# Antibody mutations at the interface with B9LUV3

Target, UniProt B9LUV3: MVSLGLVVARFNDSVTEPMAEAAREAATDRDAVIVDEVSVPGAYDSPLAADRLARRDDVDAVAVVGAIVTGDTDHDHVIASATADKLTQVSLDRDTPVTFGVSGPGMSGAEARERIDKGADAAEAAIDLADELD

Starting antibody Fv: VH: QVQLVQSGAEVKKPGASVKVSCKGSGYTFTKYWMHWVRQAPGQRLEWIGEIYPGDSDTYYNQKFKGRVTLTVDISASTAYMELSSLRSEDTAVYYCARGRWVYHTGSYMDVWGQGTLVTVSS VL: DVVMTQSPLSLPVTPGEPASISCRSSQSLLHKRGNTYLSWYLQKPGQSPQLLIYGISNRFSGVPDRFSGSGSGTDFTLKISRVEAEDVGVYYCMQGTHQPYTFGQGTKVEIK

Here is the predicted structure of the unmutated complex.
């Protein structure tokens, strides 16, 4: 049974709250347990929270869900890239799977809601990695 | 008690605009979607759009693109729908409806306003 | 737009008898991971619509258990196991899988 940490960014909670719900349900469907959740202001703030969770002996993997909504596509791409880079570093430094489910910019209503599944995808990938690399 | 109370009936001429208000009470206004739905006499319900007051995320039925604007006033717990360039076929009862988006069950509208009759006649 | 087609459009019923309303969509309402976003509303005479069923089969709070929903893909059904006088009105299905969200034509249920 995989024990997960979950990090949820609050920015754009019309999207990130459903993404977190999708992640929790994916964990339940896979008989995984979310042992702790950490709420952060935005996706850029997630690497510290992920590091804290990944340091715990009772955490096998971490899933991070967040949204990046653009009024400036270059700025949002920089934030997303920096976040992904630092989350990867946390994963390597802690020898713990860390996955990143992000809803990207420029989406229509239908596209934004279709991307809510990325929360479930992040949780499933974290579980798969924990199982495979154990 | 969760309630949605709408502004009163309006009579407009073609080409005018109308702004309908919807005041929510008894719940956390910023944590639920506000939908707008209309019903012309004898016709089915027609979804106009939705707005999330917490982050102003807004989606429109493309049928109304360019003519409808959804806004909120968080301090007043009030949502607004403005429809411009009115035509006779815009004559309908306009409803606001509070909704949730839930990953497993999608969007549904659990509390409805009383409706606002908008009549467009020359 | 997804077209929602209800049948019958008019349903006279005898109190105490079952009733069944069909709703068919012009395309699949299946969302990723098997979720399907179909809901049912009742509009009683002179009133606003009220939610009955969401997510195909979940009864909204306060809705009697004589109401049940079922279906998948493109074919959905609302059943009333024993119709009561208070159940009269127009029933609408709504799909929330594809924007714009769309409603069926309505089924008028009335007592014989």

All structures and effects described here were predicted, not measured, and real binding may differ.

## The light-chain edge and the Ser14 patch

Trial 1 made the mutations L:p.His31Tyr and L:p.Lys32Ser (H: and L: mark the antibody chains, each numbered sequentially; target residues have no prefix). The histidine had grazed Arg113 and Asp117, and the lysine had rested against Asp117. The prediction was that the antibody would bind equally well, so the starting design remained the reference, the best so far. L:Tyr31 lay against both residues and hydrogen-bonded to the Arg113 backbone, while L:Ser32 bonded to Asp117, perhaps only offsetting the lysine's lost charge.

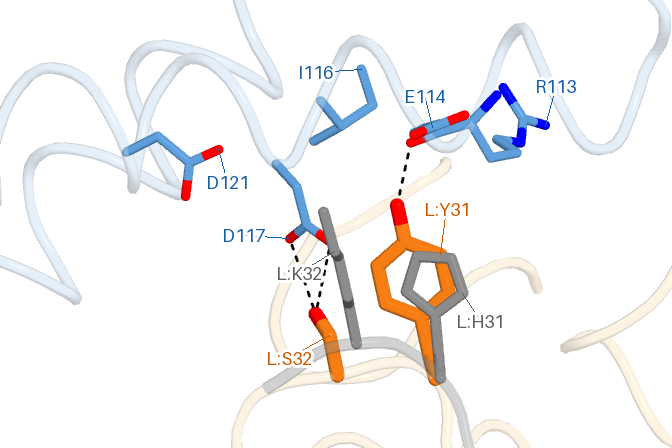
L:p.His31Tyr and L:p.Lys32Ser near Arg113 and Asp117, with old side chains gray, new ones orange and target residues blue. Only one of the repeated predictions is pictured each time, with dashes for its possible hydrogen bonds; only those that persist from model to model count as bonds in the text.

Trial 2 combined H:p.Trp33Tyr and H:p.Tyr52His. Both original rings had contacted Ser14, and the tyrosine also Asp13. The pair appeared to impair predicted binding severely. No reliable pose emerged; possibly the smaller rings covered this patch too poorly.

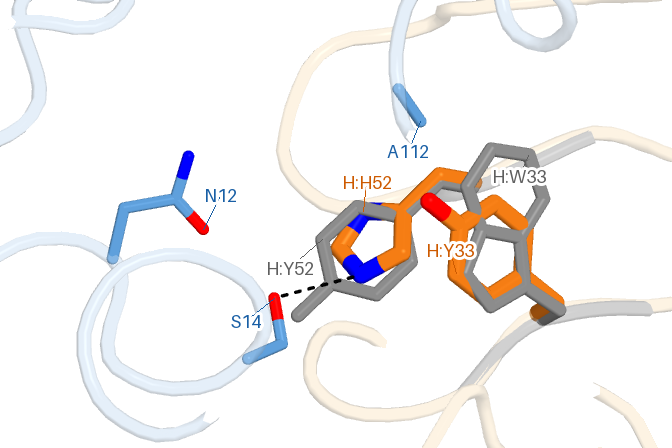
H:p.Trp33Tyr and H:p.Tyr52His near Asn12, Ser14 and Ala112, with the old binder overlaid on the new pose.

## Around Arg113 and the acidic rim

Trial 3 introduced H:p.His104Lys, H:p.Ser107Asp and L:p.Gln99Tyr. The histidine had leaned on Glu25, the serine had brushed Arg113, and the glutamine had skimmed Ala110 and Arg113. In the calculation, the set appeared to boost binding, and it became the reference. H:Lys104 formed a salt bridge with Glu25, L:Tyr99 settled against Arg113, and H:Asp107 found no lasting partner. Either charge pairing or aromatic cover for the arginine could have helped.

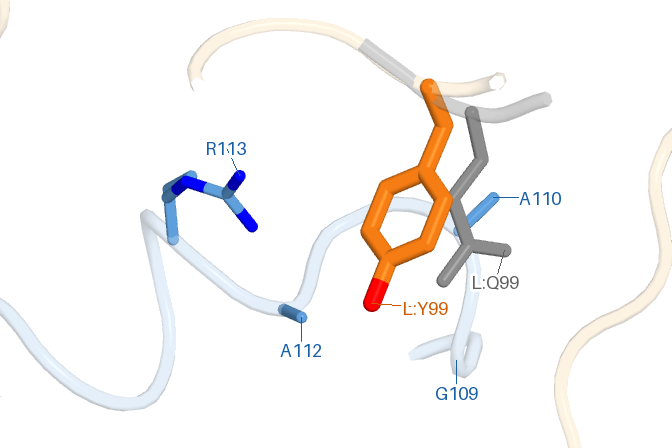
L:p.Gln99Tyr beside Gly109, Ala110 and Arg113.

Trial 4 tried H:p.Trp101Met, L:p.His31Asp and L:p.Thr97Glu. The tryptophan had covered Arg113 and Ile116, the histidine had by now contacted Arg113 and hydrogen-bonded to Asp117, and the threonine had scarcely reached Arg113. According to the prediction, this variant bound worse than the reference. Both new acids paired with Arg113, but L:Asp31 sat near the like-charged Asp117. H:Met101 touched Pro18 and Ile116 but not Arg113, and H:Tyr103 let go of Asp117. Repulsion and lost packing plausibly outweighed the salt bridges.

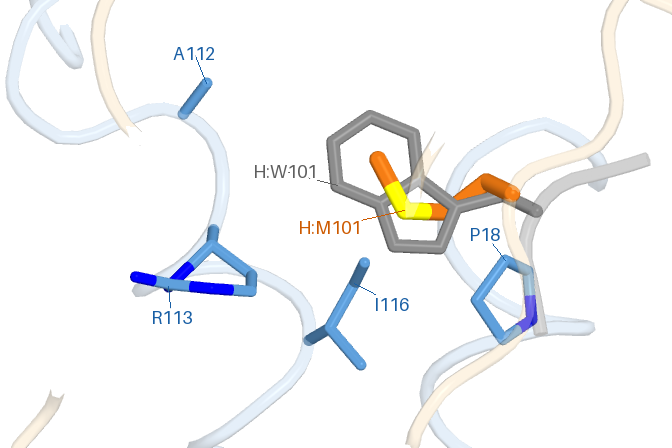
H:p.Trp101Met among Pro18, Arg113 and Ile116.

Trial 5 brought H:p.Asp55Ser, H:p.Asp57Arg, L:p.Arg33Tyr and L:p.Tyr37Gln. H:Asp55 had hydrogen-bonded to Asn12 and Ser14, and H:Asp57 had engaged Ser14 and Arg115. L:Arg33 had lain on Ala120 and paired with Asp121 and Glu124, while L:Tyr37 had grazed Arg113. Computed binding came out far weaker than for the reference. The pose was uncertain, but removing salt bridges and putting an arginine near Arg115 probably spoiled the charge match.

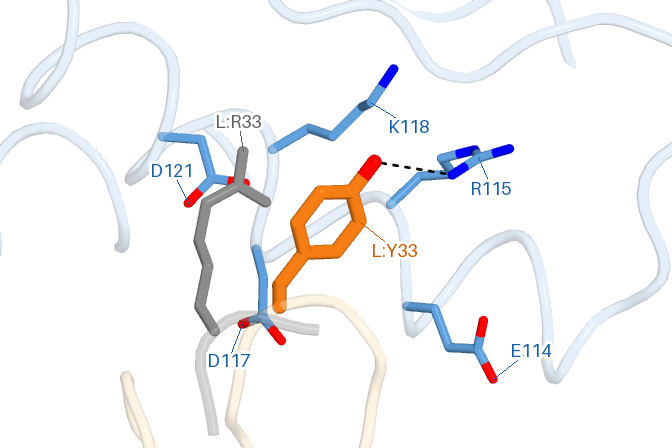
L:p.Arg33Tyr near Asp117, Lys118 and Asp121, with the old binder overlaid on the new pose.

## Between Arg115, Asp117 and Glu25

Trial 6 joined H:p.Asp57Glu and the reversion H:p.Asp107Ser to L:p.His31Tyr and L:p.Lys32Ser. H:Asp57 had held Ser14 and Arg115, and H:Asp107 nothing consistently; both light-chain residues had contacted Asp117, and the histidine also Arg113. Against the target, this form was predicted to perform slightly better than the reference, and replaced it. H:Glu57 kept only the Arg115 bridge, and H:Ser107 stayed unengaged. L:Tyr31 bonded to the Arg113 backbone and, like L:Ser32, to Asp117, which also gained a salt bridge from L:Arg33. That richer network may explain the small gain, although the light-chain pair alone had been neutral.

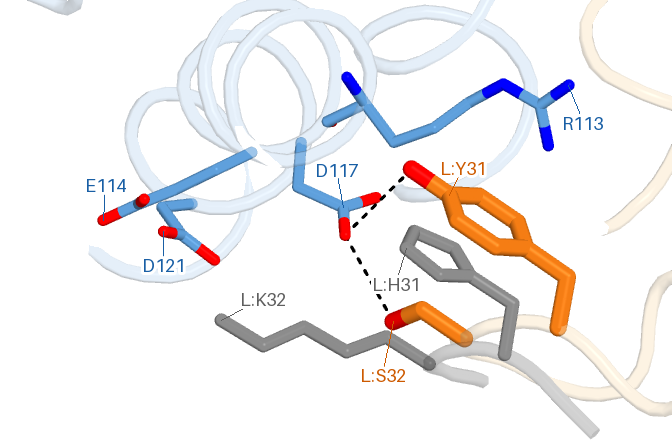
L:p.His31Tyr and L:p.Lys32Ser near Arg113, Asp117 and Asp121.

Trial 7 paired H:p.Gly54Tyr with H:p.Glu57Asp. The glycine had made no persistent contact, and the glutamate had bridged to Arg115. If these mutations were made, the model suggested, the antibody would bind far worse. The complex could not be placed with confidence. Earlier references had tolerated the aspartate, so suspicion fell on the tyrosine, whose bulk may have distorted a turn that needed glycine.

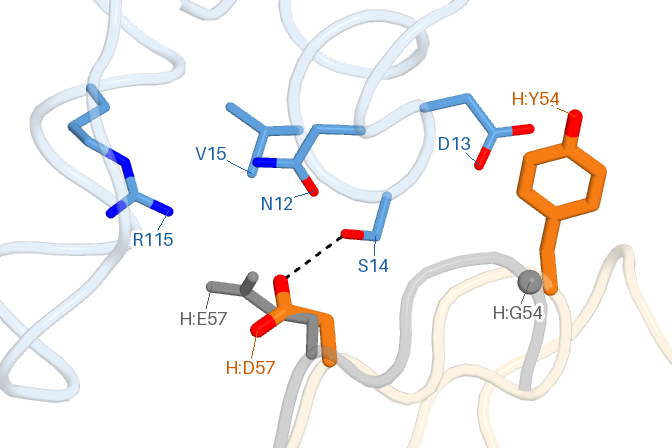
H:p.Gly54Tyr and H:p.Glu57Asp near Asn12, Asp13, Ser14 and Arg115.

Trial 8 made H:p.Tyr103Leu, H:p.Lys104Gln, L:p.Arg33Lys and L:p.Tyr99Gln. H:Tyr103 had spanned Glu21, Ala22, Glu25 and Ile116, bonding to Asp117 and, through its backbone, to Glu21. H:Lys104 had only brushed Glu21 and Glu25, L:Arg33 had paired with Asp117, Asp121 and Glu124, and L:Tyr99 had covered Gly109 and Arg113. The combination appeared to impair modelled binding greatly. Without a trustworthy pose, the loss of two aromatic surfaces and arginine's broad hydrogen bonding remained only a plausible cause.

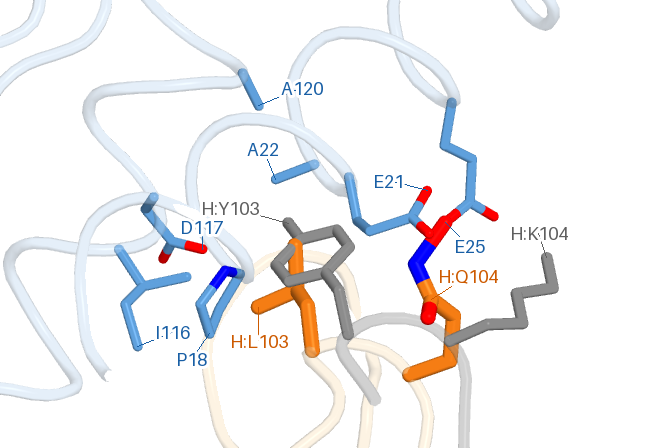
H:p.Tyr103Leu and H:p.Lys104Gln near Glu21, Glu25, Ile116 and Asp117.

Trial 9 combined H:p.Glu57Asp, at the Arg115 bridge, with H:p.Val102Thr, where valine had grazed Glu21. In the calculation, the pair appeared to compromise binding. H:Asp57 retained the bridge and bonded to Ser14, and H:Thr102 remained marginal. The L:Gly96 backbone lost a hydrogen bond to Arg113, but the contacts gave no clear explanation.

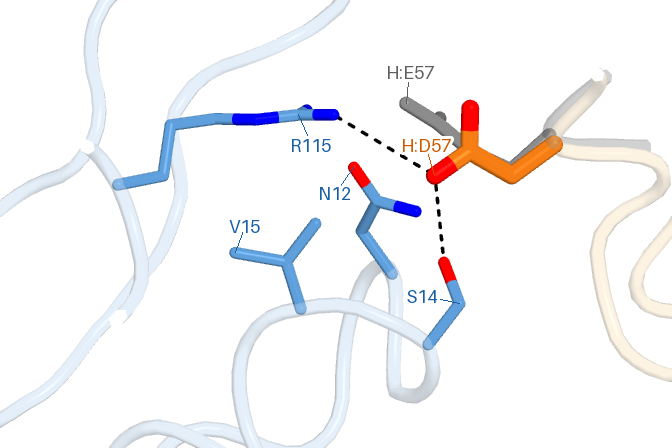
H:p.Glu57Asp near Ser14 and Arg115.

Trial 10 introduced H:p.Arg100Tyr, H:p.Val102Thr, L:p.Asn35Lys, L:p.Arg59Thr and L:p.Gly96Ser. The valine had skimmed Glu21 and the glycine backbone had bonded to Arg113; the others had lacked stable contacts. According to the prediction, the variant bound better, and all five mutations entered the reference. L:Lys35 formed a salt bridge with Glu25. H:Thr102 still just reached Glu21, the other three held no target residue, and H:Tyr52 lost its packing against Asp13. The new charge pair was the likeliest contributor, though it was not tested alone.

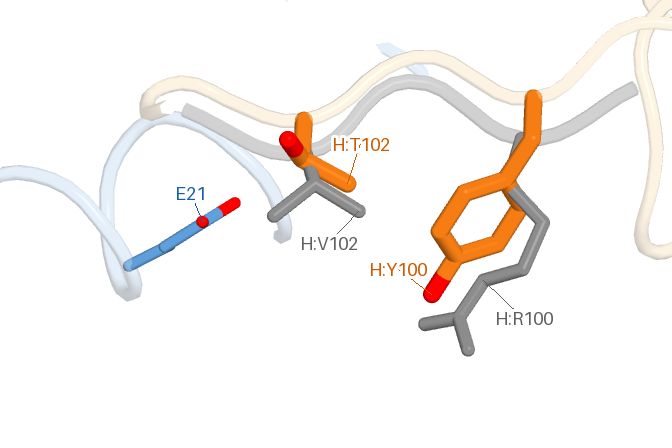
H:p.Val102Thr and H:p.Arg100Tyr, shown with Glu21.

## The light-chain loops and the periphery

Trial 11 tried H:p.Lys104Arg, L:p.Tyr31Trp and L:p.Ser96His. The lysine had brushed Glu21 and Glu25, the tyrosine had lain on Arg113 and bonded to its backbone, and the serine had been unengaged. Predicted binding came out about equal, and the reference stood. H:Arg104 paired with Glu25, the L:His96 backbone bonded to Arg113, and L:Trp31 covered Arg113 and bonded to Asp117. Losing the bridge from L:Arg33 to Asp117 may have cancelled these gains.

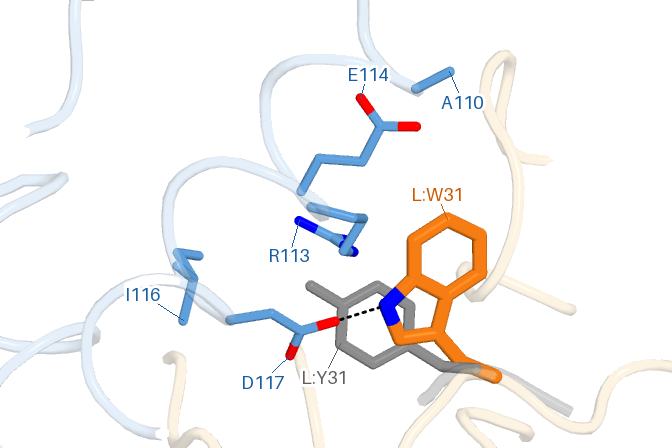
L:p.Tyr31Trp near Ala110, Arg113 and Asp117.

Trial 12 made H:p.Tyr100Arg and L:p.Thr97Ile, where neither residue had a regular target partner. This form was expected to perform on a par with the reference and was not kept. Neither replacement engaged the target, which probably explained the indifference, although H:Tyr103 regained packing against Asp117.

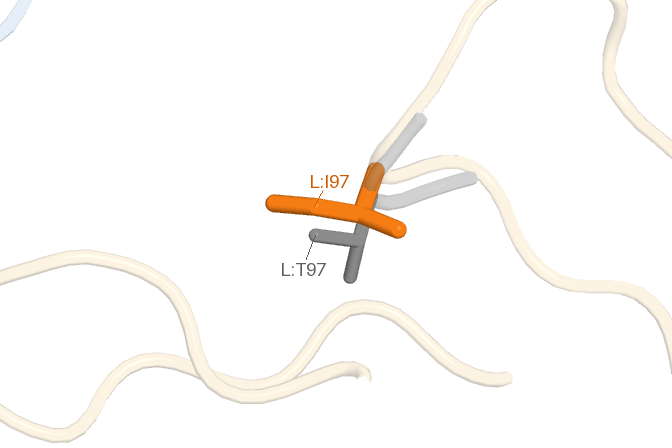
L:p.Thr97Ile, with no target residue near enough to draw.

Trial 13 coupled H:p.Tyr100Arg, outside the steady contacts, with L:p.Tyr31Trp, where tyrosine had held Arg113. With these mutations, the model indicated, the antibody would bind equally well, leaving the reference unchanged. Tryptophan stayed against Arg113 but traded the backbone bond for one to Asp117, which again lost its bridge from L:Arg33. The L:Ser96 backbone picked up Arg113, so the exchanges apparently balanced.

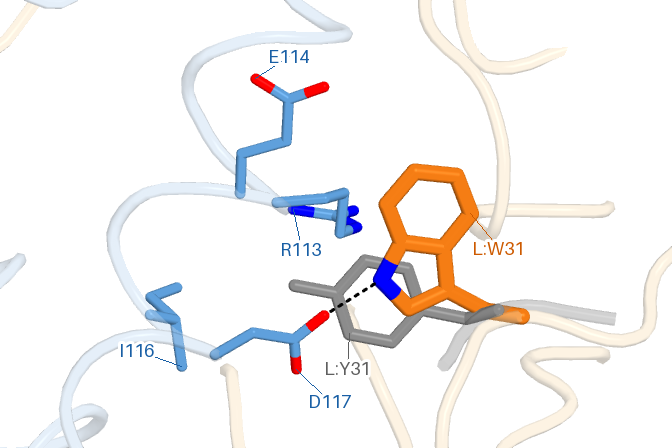
L:p.Tyr31Trp beside Arg113, Ile116 and Asp117.

Trial 14 combined H:p.Glu57Asn and L:p.Tyr31Trp. The glutamate had bonded to Asn12 and bridged to Arg115, and the tyrosine had held Arg113. The pair appeared to have little effect on predicted binding and was not retained. H:Asn57 bonded to Ser14 instead, and tryptophan simply rested on Arg113. L:Arg33 again released Asp117, while L:Ser96 gained Arg113. The Arg115 salt bridge therefore seemed dispensable here.

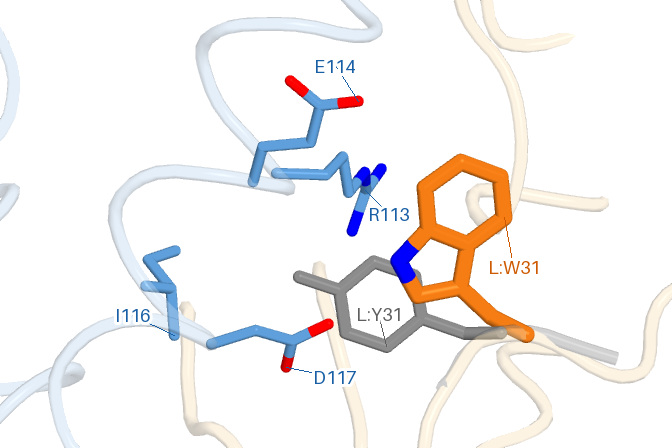
L:p.Tyr31Trp near Arg113, Glu114 and Asp117.

## The interface as a whole

The best design came from trial 10. It was predicted to bind far better than the start, with moderate confidence in its modelled interface. It carried H:p.Asp57Glu, H:p.Arg100Tyr, H:p.Val102Thr, H:p.His104Lys, L:p.His31Tyr, L:p.Lys32Ser, L:p.Asn35Lys, L:p.Arg59Thr, L:p.Gly96Ser and L:p.Gln99Tyr.

Its sequence: VH: QVQLVQSGAEVKKPGASVKVSCKGSGYTFTKYWMHWVRQAPGQRLEWIGEIYPGDSETYYNQKFKGRVTLTVDISASTAYMELSSLRSEDTAVYYCARGYWTYKTGSYMDVWGQGTLVTVSS VL: DVVMTQSPLSLPVTPGEPASISCRSSQSLLYSRGKTYLSWYLQKPGQSPQLLIYGISNTFSGVPDRFSGSGSGTDFTLKISRVEAEDVGVYYCMQSTHYPYTFGQGTKVEIK

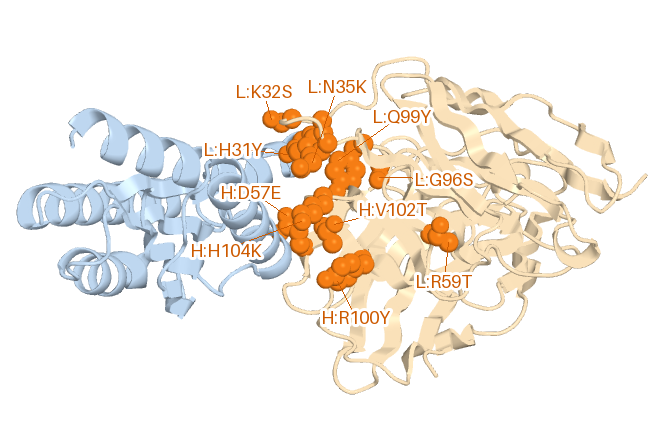
The whole final complex, with the target pale blue, the binder pale orange and side chains that differ from the start as orange spheres.

The predictions favored aromatic cover around Arg113 and Ile116, supplied by H:Trp101, H:Tyr103, L:Tyr99 and either tyrosine or tryptophan at L:31, with H:Glu50 and L:Tyr101 as polar partners for Arg113. They favored positive side chains along the acidic rim: L:Arg33 facing Asp117, Asp121 and Glu124, and L:Lys35 facing Glu25. The patch from Asn12 to Ser14 suited H:Trp33, H:Tyr52 and H:Asp55, with glutamate or asparagine at H:57.

The predictions disfavored variants that shrank the central rings, put bulk at H:Gly54, replaced L:Arg33, or set like charges near Asp117 or Arg115. Because every trial changed several residues, each positional preference remained an inference.